The target is an XRE-family helix-turn-helix DNA-binding transcriptional regulator from Alphaproteobacteria.

Target sequence: MNEMVTIPKDEYLRLKAIEEDMADLTSAADILSRIKAGTEELIPSAVVDRLLAGDPPLSVWREHRRLSQAELARQSGVNRIQIIDIEAGRKTGSAATLKKLATALQVDMDDLFDDQDQ

Starting minibinder: MLEVLREPGATEEEAREAARELIERVRRAPLGSPELRRVLYRLALRLFAALGGDPEIFVEVLREVQAER

Predicted structure:
């Protein structure tokens, strides 16, 4: 016999928020360690401002590196149409695709991650 | 405000205020995923450090803001 556990929706949402807060804090602590070790690239406020405004991360980093979509395609080996689709939000990009783009842009794959659900 | 971190003699209170401003910007952003929020915290922390802020202060302030919820 399978047992189900029921909790109120508001308690579920509260537990999820705590879990997300802990993940955010853990991630920040990891970055703190990398900054102290000198392995984190420093980023200008204009990049942060665009990401906070909701601009697509691939566009933000590509334009920060002053690359056209065609130049990024050449440097990454990713098809130009794929780059256009990712920037327009029509396509997420596979892990392999994002790794190629991240290498060309000199960022981590996580920096290019975009929300699939709006 | 963030430029205060570049000035000689910036106080810890001024640094904490700057960190809170960055953290609140990330929290207010119209983001669709927790993964992007964590990317934005990473970038905000890197900016804070680049301007001369102590990154340990940033993490302390993040913890404080989360507790205020």
């Amino acid at each position: 016999m399978n047992e189900m556990v029921t909790i109120p929706k508001d308690e579920y949402l509260r537990l999820k928020a705590i879990e997300e807060d802990m993940a955010d804090l853990t991630s920040a602590a990891d970055i703190l360690s990398r900054i102290k070790a000198g392995t984190e690239e420093l980023i200008p406020s204009a990049v942060v401002d665009r990401l906070l405004a909701g601009d697509p991360p691939l566009s933000v980093w590509r334009e920060h590196r002053r690359l056209s979509q065609a130049e990024l395609a050449r440097q990454s080996g990713v098809n130009r149409i794929q780059i256009i689709d990712i920037e327009a939000g029509r396509k997420t990009g596979s892990a392999a695709t994002l790794k190629k783009l991240a290498t060309a842009l000199q960022v981590d794959m996580d920096d290019l991650f975009d929300d699939q659900d709006q | 405000m963030l430029e205060v971190l570049r000035e000689p003699g910036a106080t810890e209170e001024e640094a904490r205020e700057a960190a809170r401003e960055l953290i609140e910007r990330v929290r207010r952003a119209p983001l669709g995923s927790p993964e992007l929020r964590r990317v934005l915290y990473r970038l905000a922390l890197r900016l804070f450090a680049a301007l001369g802020g102590d990154p340990e202060i940033f993490v302390e302030v993040l913890r404080e803001v989360q507790a205020e919820r």

All structures and outcomes here come from a prediction model, and none has been measured in the lab.

The first candidate is Gly32Leu + Val59Ala + Gln66Val. In the starting binder, Gly32 grazes the target's Asp115, Val59 rests on its Ala28 and Leu32, and Gln66 hydrogen bonds to the backbone of its Asp21. The result is a predicted loss, and the model cannot place the binder with confidence. Valine cannot make glutamine's side-chain hydrogen bond and alanine covers less surface than valine, but no single swap can be blamed. The starting design stays.

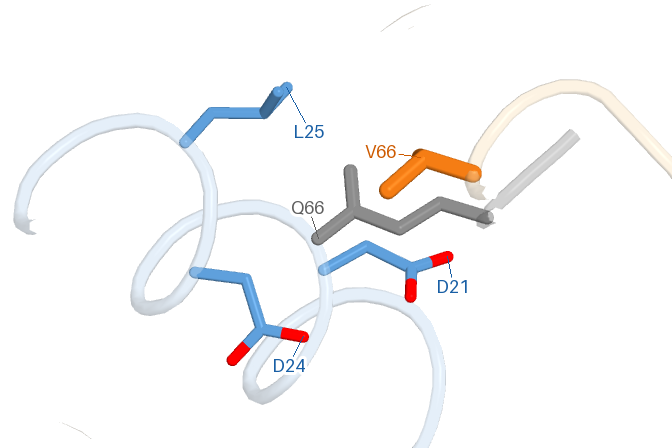
Gln66Val near the target's Asp21, Asp24 and Leu25, with the old side chain in gray, the new one in orange and target residues in blue. Only one of the repeated predictions is pictured each time, with dashes for its possible hydrogen bonds; a bond that most other predictions lack is treated as absent in the text.

Arg37Lys changes a residue in the binder's third helix that forms salt bridges with the target's Glu20 and Asp24. This gives a predicted loss and is dropped. Lysine holds on to Asp24 but not Glu20, probably because its compact charged tip spans neighboring carboxylates less easily than arginine's broad guanidinium group.

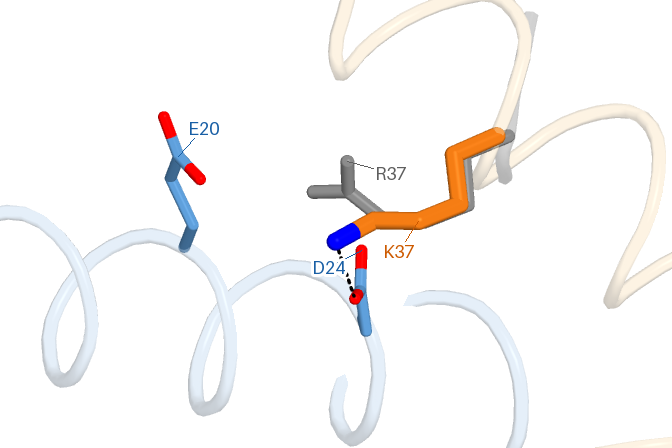
Arg37Lys beside the target's Glu20 and Asp24.

Ala50Gly removes a methyl group that sits against the target's Leu42. It brings a predicted gain and becomes the best design so far. Glycine only brushes that leucine. Elsewhere, the binder's Leu45 picks up the target's Ala28, and the binder's Arg42 leaves the target's Glu40, Asp108 and like-charged Arg34 to hydrogen bond with Ser27. The smaller residue may let the helix settle differently, though the contacts at position 50 do not explain the gain by themselves.

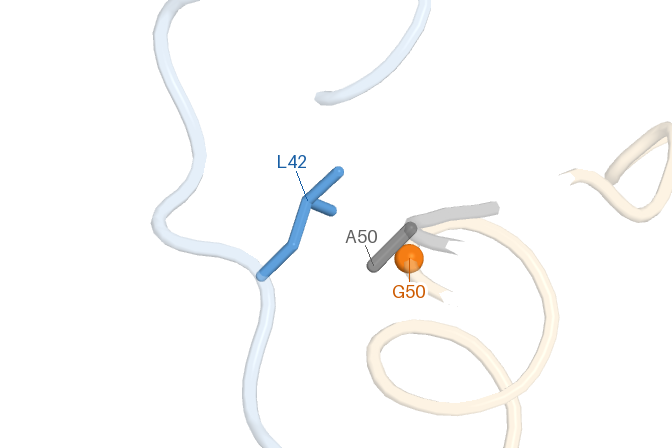
Ala50Gly next to the target's Leu42.

Next, on that background, comes Arg25Met + Leu36Pro + Leu62Phe. The binder's Arg25 pairs with the target's Asp49 and leans on Leu52, while its Leu36 and Leu62 touch the target's Asp115 and Leu25, respectively. A large predicted loss follows, so the set is discarded. Phe62 reaches the target's Asp24, Leu25 and Ala28, but Met25 and Pro36 make no lasting contact, and the binder's Gly32 and Arg37 lose their polar links to the target. The missing charge at 25 and a proline disturbing the third helix are both plausible causes.

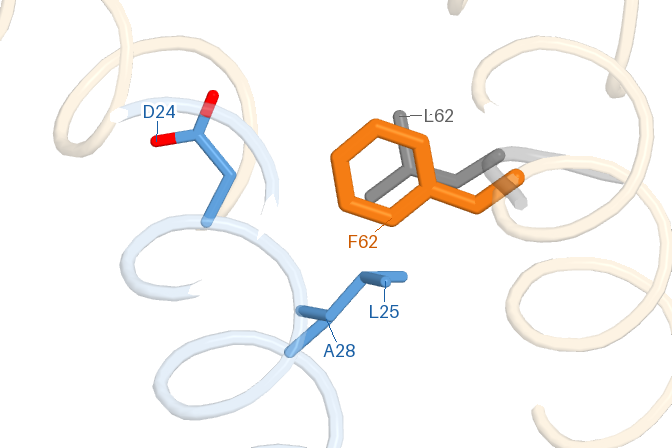
Leu62Phe among the target's Asp24, Leu25 and Ala28.

Leu47Glu puts an acid in place of a binder leucine that lies across the target's Ile43, Pro44, Ser45 and Val48. The model returns a predicted gain, and the swap is carried forward with Ala50Gly. Glu47 still packs against Ser45 and Val48 and now hydrogen bonds to Ser45. That bond may outweigh the nearby negative charge of the target's Asp49, suggesting that this spot has room for a polar group.

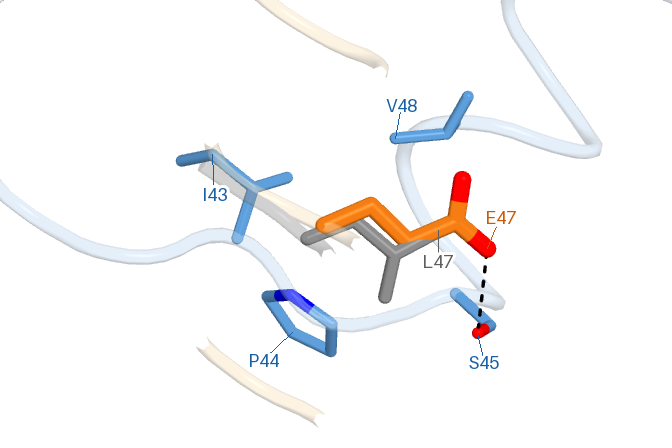
Leu47Glu with the target's Ile43, Pro44, Ser45 and Val48.

Val39Glu also introduces an acid, here where the binder's valine touches the target's Asp110. This one is a predicted loss and is left out. The glutamate ends up against the target's Asp111 with no new hydrogen bond to compensate, so repulsion between like charges is the likely reason.

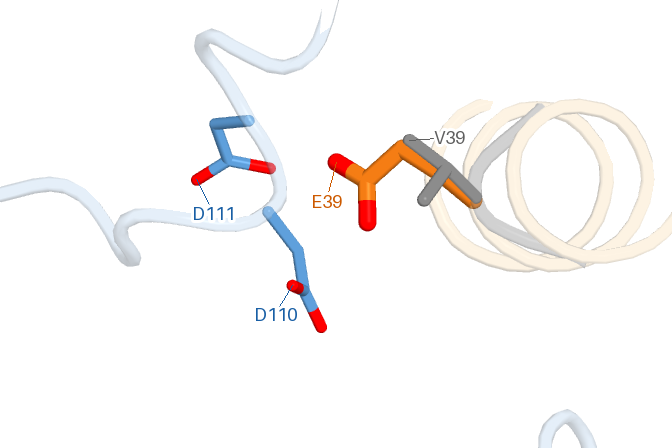
Val39Glu near the target's Asp110 and Asp111.

Arg63Ala shortens a side chain in the binder's fourth helix that rests on the target's Leu25. The prediction is essentially unchanged, and the best design so far keeps its arginine. Alanine still touches Leu25, which suggests that the contact needs only the base of the side chain.

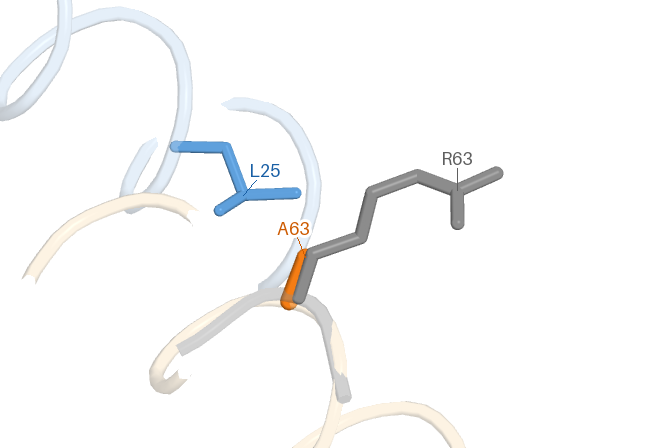
Arg63Ala against the target's Leu25.

The same swap appears in Leu40Met + Arg42Leu + Arg63Ala. Besides the binder's Arg63 on the target's Leu25, this involves Leu40, which touches the target's Leu52, and Arg42, which lies on Ser27 and Ile31, hydrogen bonding to the serine and pairing with Asp110. Together they yield a predicted gain, and all three join the best design so far.

Met40 covers the target's Leu51 as well as Leu52, Leu42 fits against its Ser27, Ala28 and Ile31, and Ala63 stays on Leu25. The binder's Gln66 gains a hydrogen bond to the target's Asp24, while Arg37 gives up its salt bridges, so those are evidently dispensable in this setting. Since Arg63Ala did little alone, better nonpolar packing at 40, 42 or both is the likely explanation.

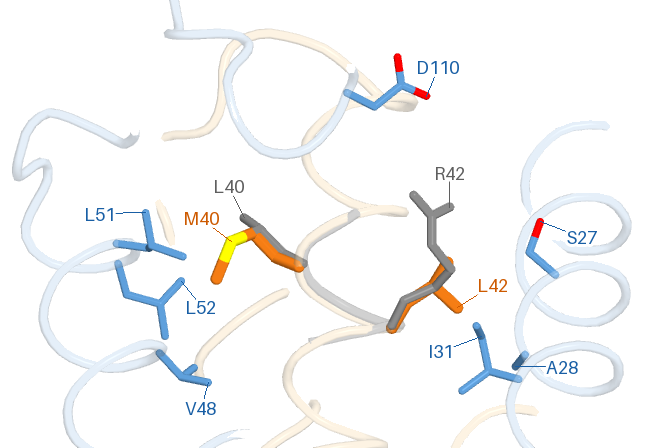
Arg42Leu and Leu40Met with the target's Ser27, Ala28, Ile31, Val48, Leu51, Leu52 and Asp110.

Leu42Thr + Glu47Thr + Gln66Lys changes the binder leucine on the target's Ser27, Ala28 and Ile31, the glutamate on its Ser45 and Val48, and the glutamine by its Asp21 and Asp24. Predicted binding stays about level, and none of these is adopted. Thr42 loses Ala28, and Thr47 touches only Ser45, without the hydrogen bond, while Lys66 forms salt bridges with both aspartates. The new charge pairs may offset the thinner packing, or each swap may simply matter little.

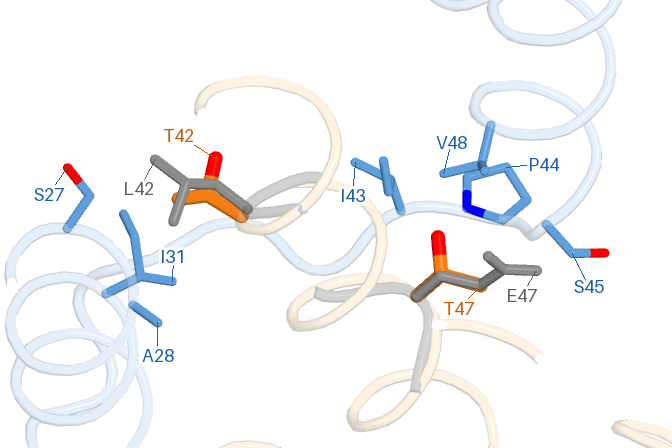
Glu47Thr and Leu42Thr with the target's Ser27, Ala28, Ile31, Ile43, Pro44, Ser45 and Val48.

Arg46Lys alters a well-connected binder residue. The arginine packs against the target's Ile31, Glu40 and Ile43, pairs with Glu40 and hydrogen bonds to the backbone of Glu41, while its own backbone bonds to that of Ile43. There is no clear predicted change, so arginine stays. Lysine preserves the packing and the salt bridge without those hydrogen bonds, so a long, positive side chain seems to be enough.

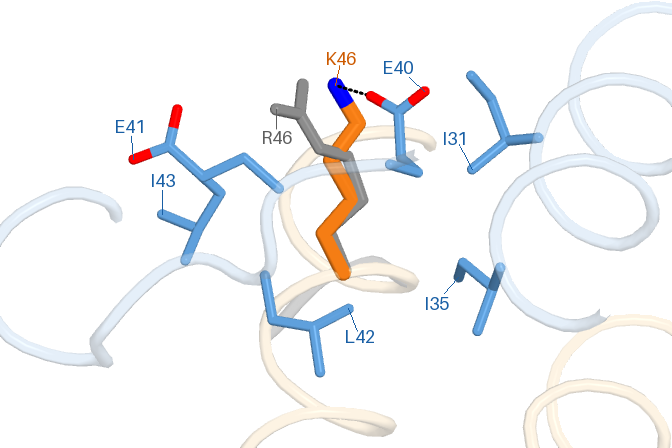
Arg46Lys with the target's Ile31, Ile35, Glu40, Glu41, Leu42 and Ile43.

In Gly32His + Arg38Val + Leu43Met, the binder's Gly32 starts with a backbone hydrogen bond to the target's Asp115. Its Arg38 lies along the target's Ala23, Asp24 and Ser27, forming a salt bridge with Asp24, and its Leu43 touches the target's Trp61. The combination is set aside after a large predicted loss. No reliable binding arrangement emerges, so there are no new contacts to interpret. Valine lacks arginine's reach and charge, and histidine may strain the loop, but this candidate cannot separate those effects.

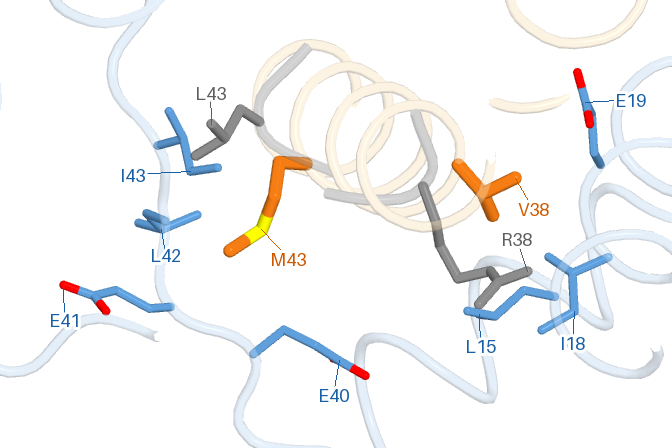
Arg38Val and Leu43Met, shown with the target's Leu15, Ile18, Glu19, Glu40, Glu41, Leu42 and Ile43.

Pro34Leu + Arg46Asn + Ala63Pro replaces the binder's proline against the target's Glu20, its arginine on Ile31 and the Glu40 loop, and its alanine on Leu25. The predicted loss is large, the binder's placement is again uncertain, and the swaps are dropped. Asparagine has neither the length nor the charge that arginine and lysine share, and proline at 63 probably disrupts the fourth helix. The change at 34 could contribute too.

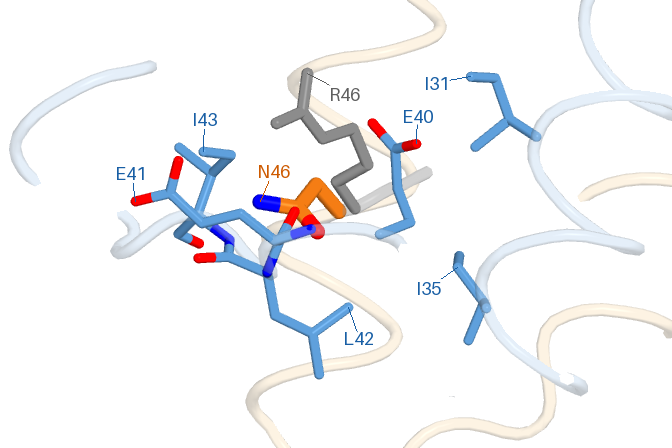
Arg46Asn, overlaid on the earlier design's pose, with the target's Ile31, Ile35, Glu40, Glu41, Leu42 and Ile43.

Val59Thr adds polarity where the binder's valine meets the target's Ala28 and Leu32. The prediction hardly moves, and valine is retained. Threonine touches the same residues, presumably because it has nearly the same branched shape.

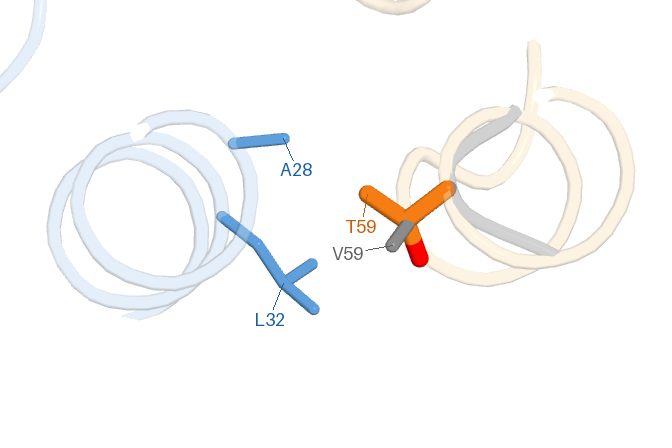
Val59Thr against the target's Ala28 and Leu32.

Arg69Tyr changes the binder's C-terminal residue, which forms a salt bridge with the target's Asp21. This is neutral in the prediction and is not taken up. Tyrosine finds no stable partner, so the bridge appears to be worth little, as is common for an exposed pair at a mobile chain end.

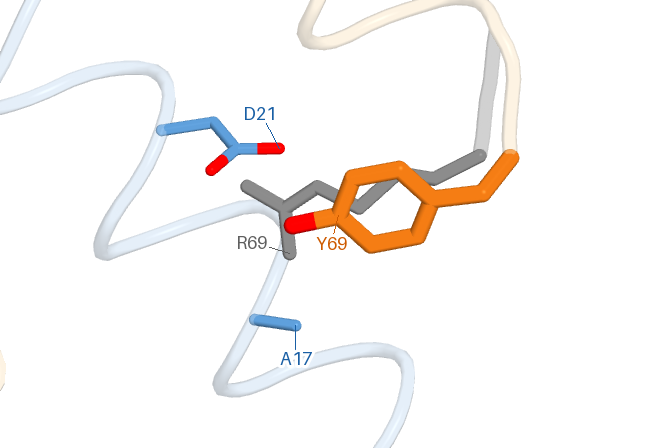
Arg69Tyr near the target's Ala17 and Asp21.

Leu31Phe enlarges a binder loop residue that only skims the target's Asp115. Predicted binding is much the same, leaving the best design so far as it is. The ring does reach the target's Leu52, but it may add little to a surface that the binder's Arg25 and Met40 already contact.

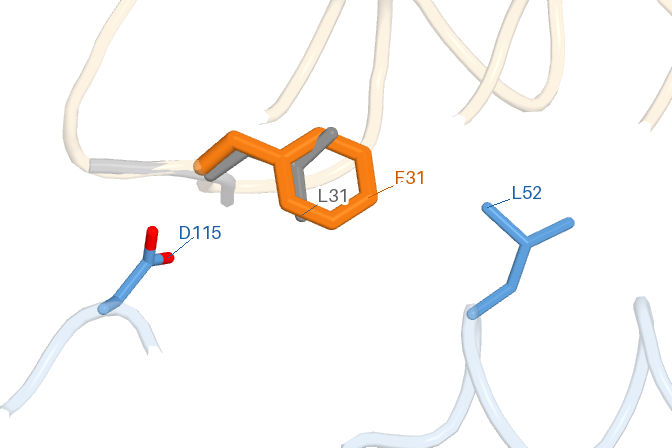
Leu31Phe with the target's Leu52 and Asp115.

Leu42Ile moves the branch point of the binder side chain lying on the target's Ser27, Ala28 and Ile31. It produces neither a predicted gain nor a predicted loss, so leucine remains. Isoleucine keeps the same partners, suggesting that this patch is not particular about side-chain shape.

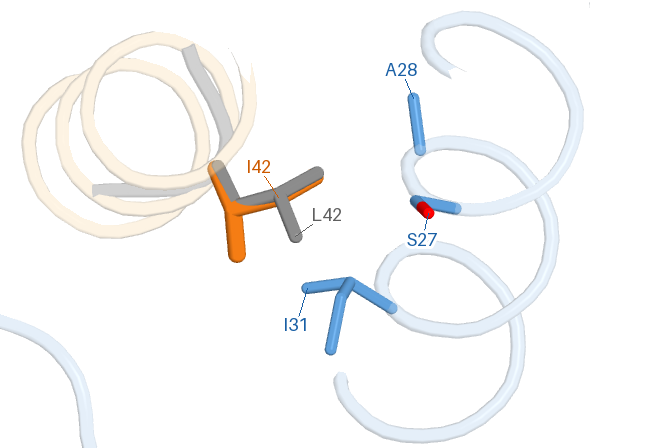
Leu42Ile against the target's Ser27, Ala28 and Ile31.

Arg38Gln takes the charge off the binder residue that runs along the target's Ala23 and Ser27 and pairs with Asp24. This single swap causes a large predicted loss and is rejected. Glutamine makes no persistent contact with the target, and the binder shifts position. Arg38 therefore looks like an anchor, probably through both its salt bridge and its long packing surface. That also fits the loss seen with the candidate containing Arg38Val.

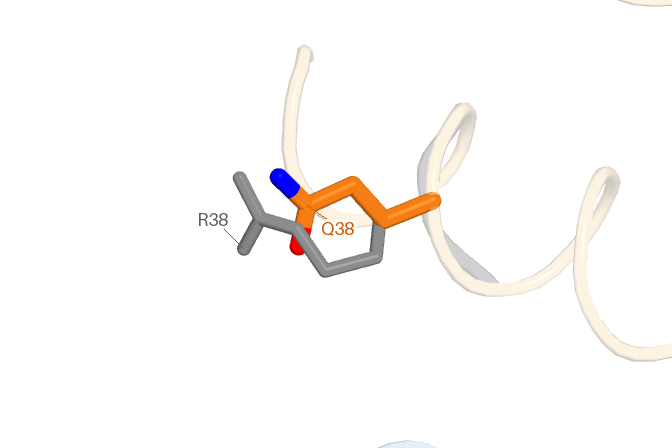
Arg38Gln, with the earlier binder overlaid on the new pose and no target residue near enough to be drawn.

Leu43Met, now on its own, replaces the binder leucine touching the target's Trp61. The predicted outcome is a tie, and leucine stays. Methionine extends to the target's Ile43, Leu51 and Asp111 as well as Trp61, yet the wider contact brings no evident benefit. Its tolerance here points to Arg38Val, Gly32His or both as the source of the earlier triple swap's loss.

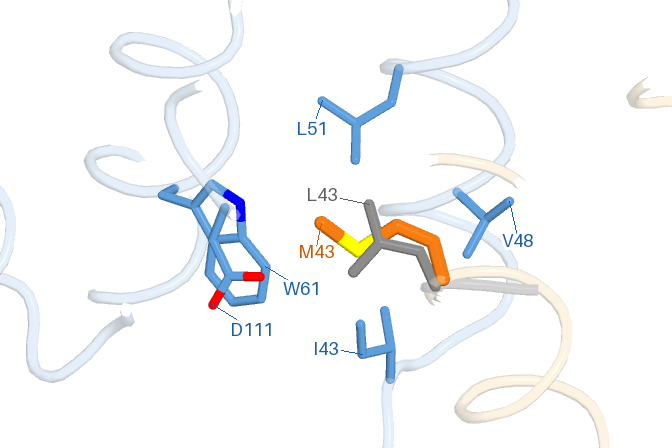
Leu43Met among the target's Ile43, Val48, Leu51, Trp61 and Asp111.

The best design overall is Leu40Met + Arg42Leu + Leu47Glu + Ala50Gly + Arg63Ala. It shows a large predicted gain over the start, and its interface is modelled with confidence.

Final sequence: MLEVLREPGATEEEAREAARELIERVRRAPLGSPELRRVMYLLALREFAGLGGDPEIFVEVLAEVQAER

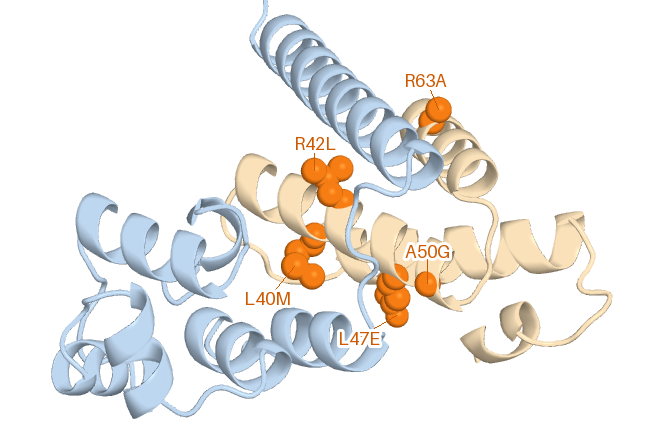
The final complex, with the target in pale blue, the binder in pale orange and the side chains that differ from the start as orange spheres.

For this target, the predictions favor a binder whose third helix carries most of the interface, combining positive charges with nonpolar packing. The clearest requirement is arginine at binder position 38, facing the target's Asp24. Position 46 takes arginine or lysine against the target's Glu40. Between them, the favored design has methionine at 40 on the target's Leu51 and Leu52, leucine or isoleucine at 42 on its Ala28 and Ile31, and leucine or methionine at 43 on its Trp61. Further along, glutamate is preferred to leucine at 47, by the target's Ser45, and glycine to alanine at 50.

The binder's fourth helix covers the target's Leu25, Ala28 and Leu32 and looks more forgiving: valine or threonine serves at 59, alanine suffices at 63, and the salt bridge from 69 is optional.

The predictions argue against replacing the binder's Arg38 with a shorter neutral residue, putting an acid at 39 beside the target's Asp110 and Asp111, and using lysine at 37 while arginine there bridges the target's Glu20 and Asp24. Prolines at 36 or 63, bulky residues at 32, and removal of the charge at 25 or 46 are also suspect, though each appears only alongside other swaps.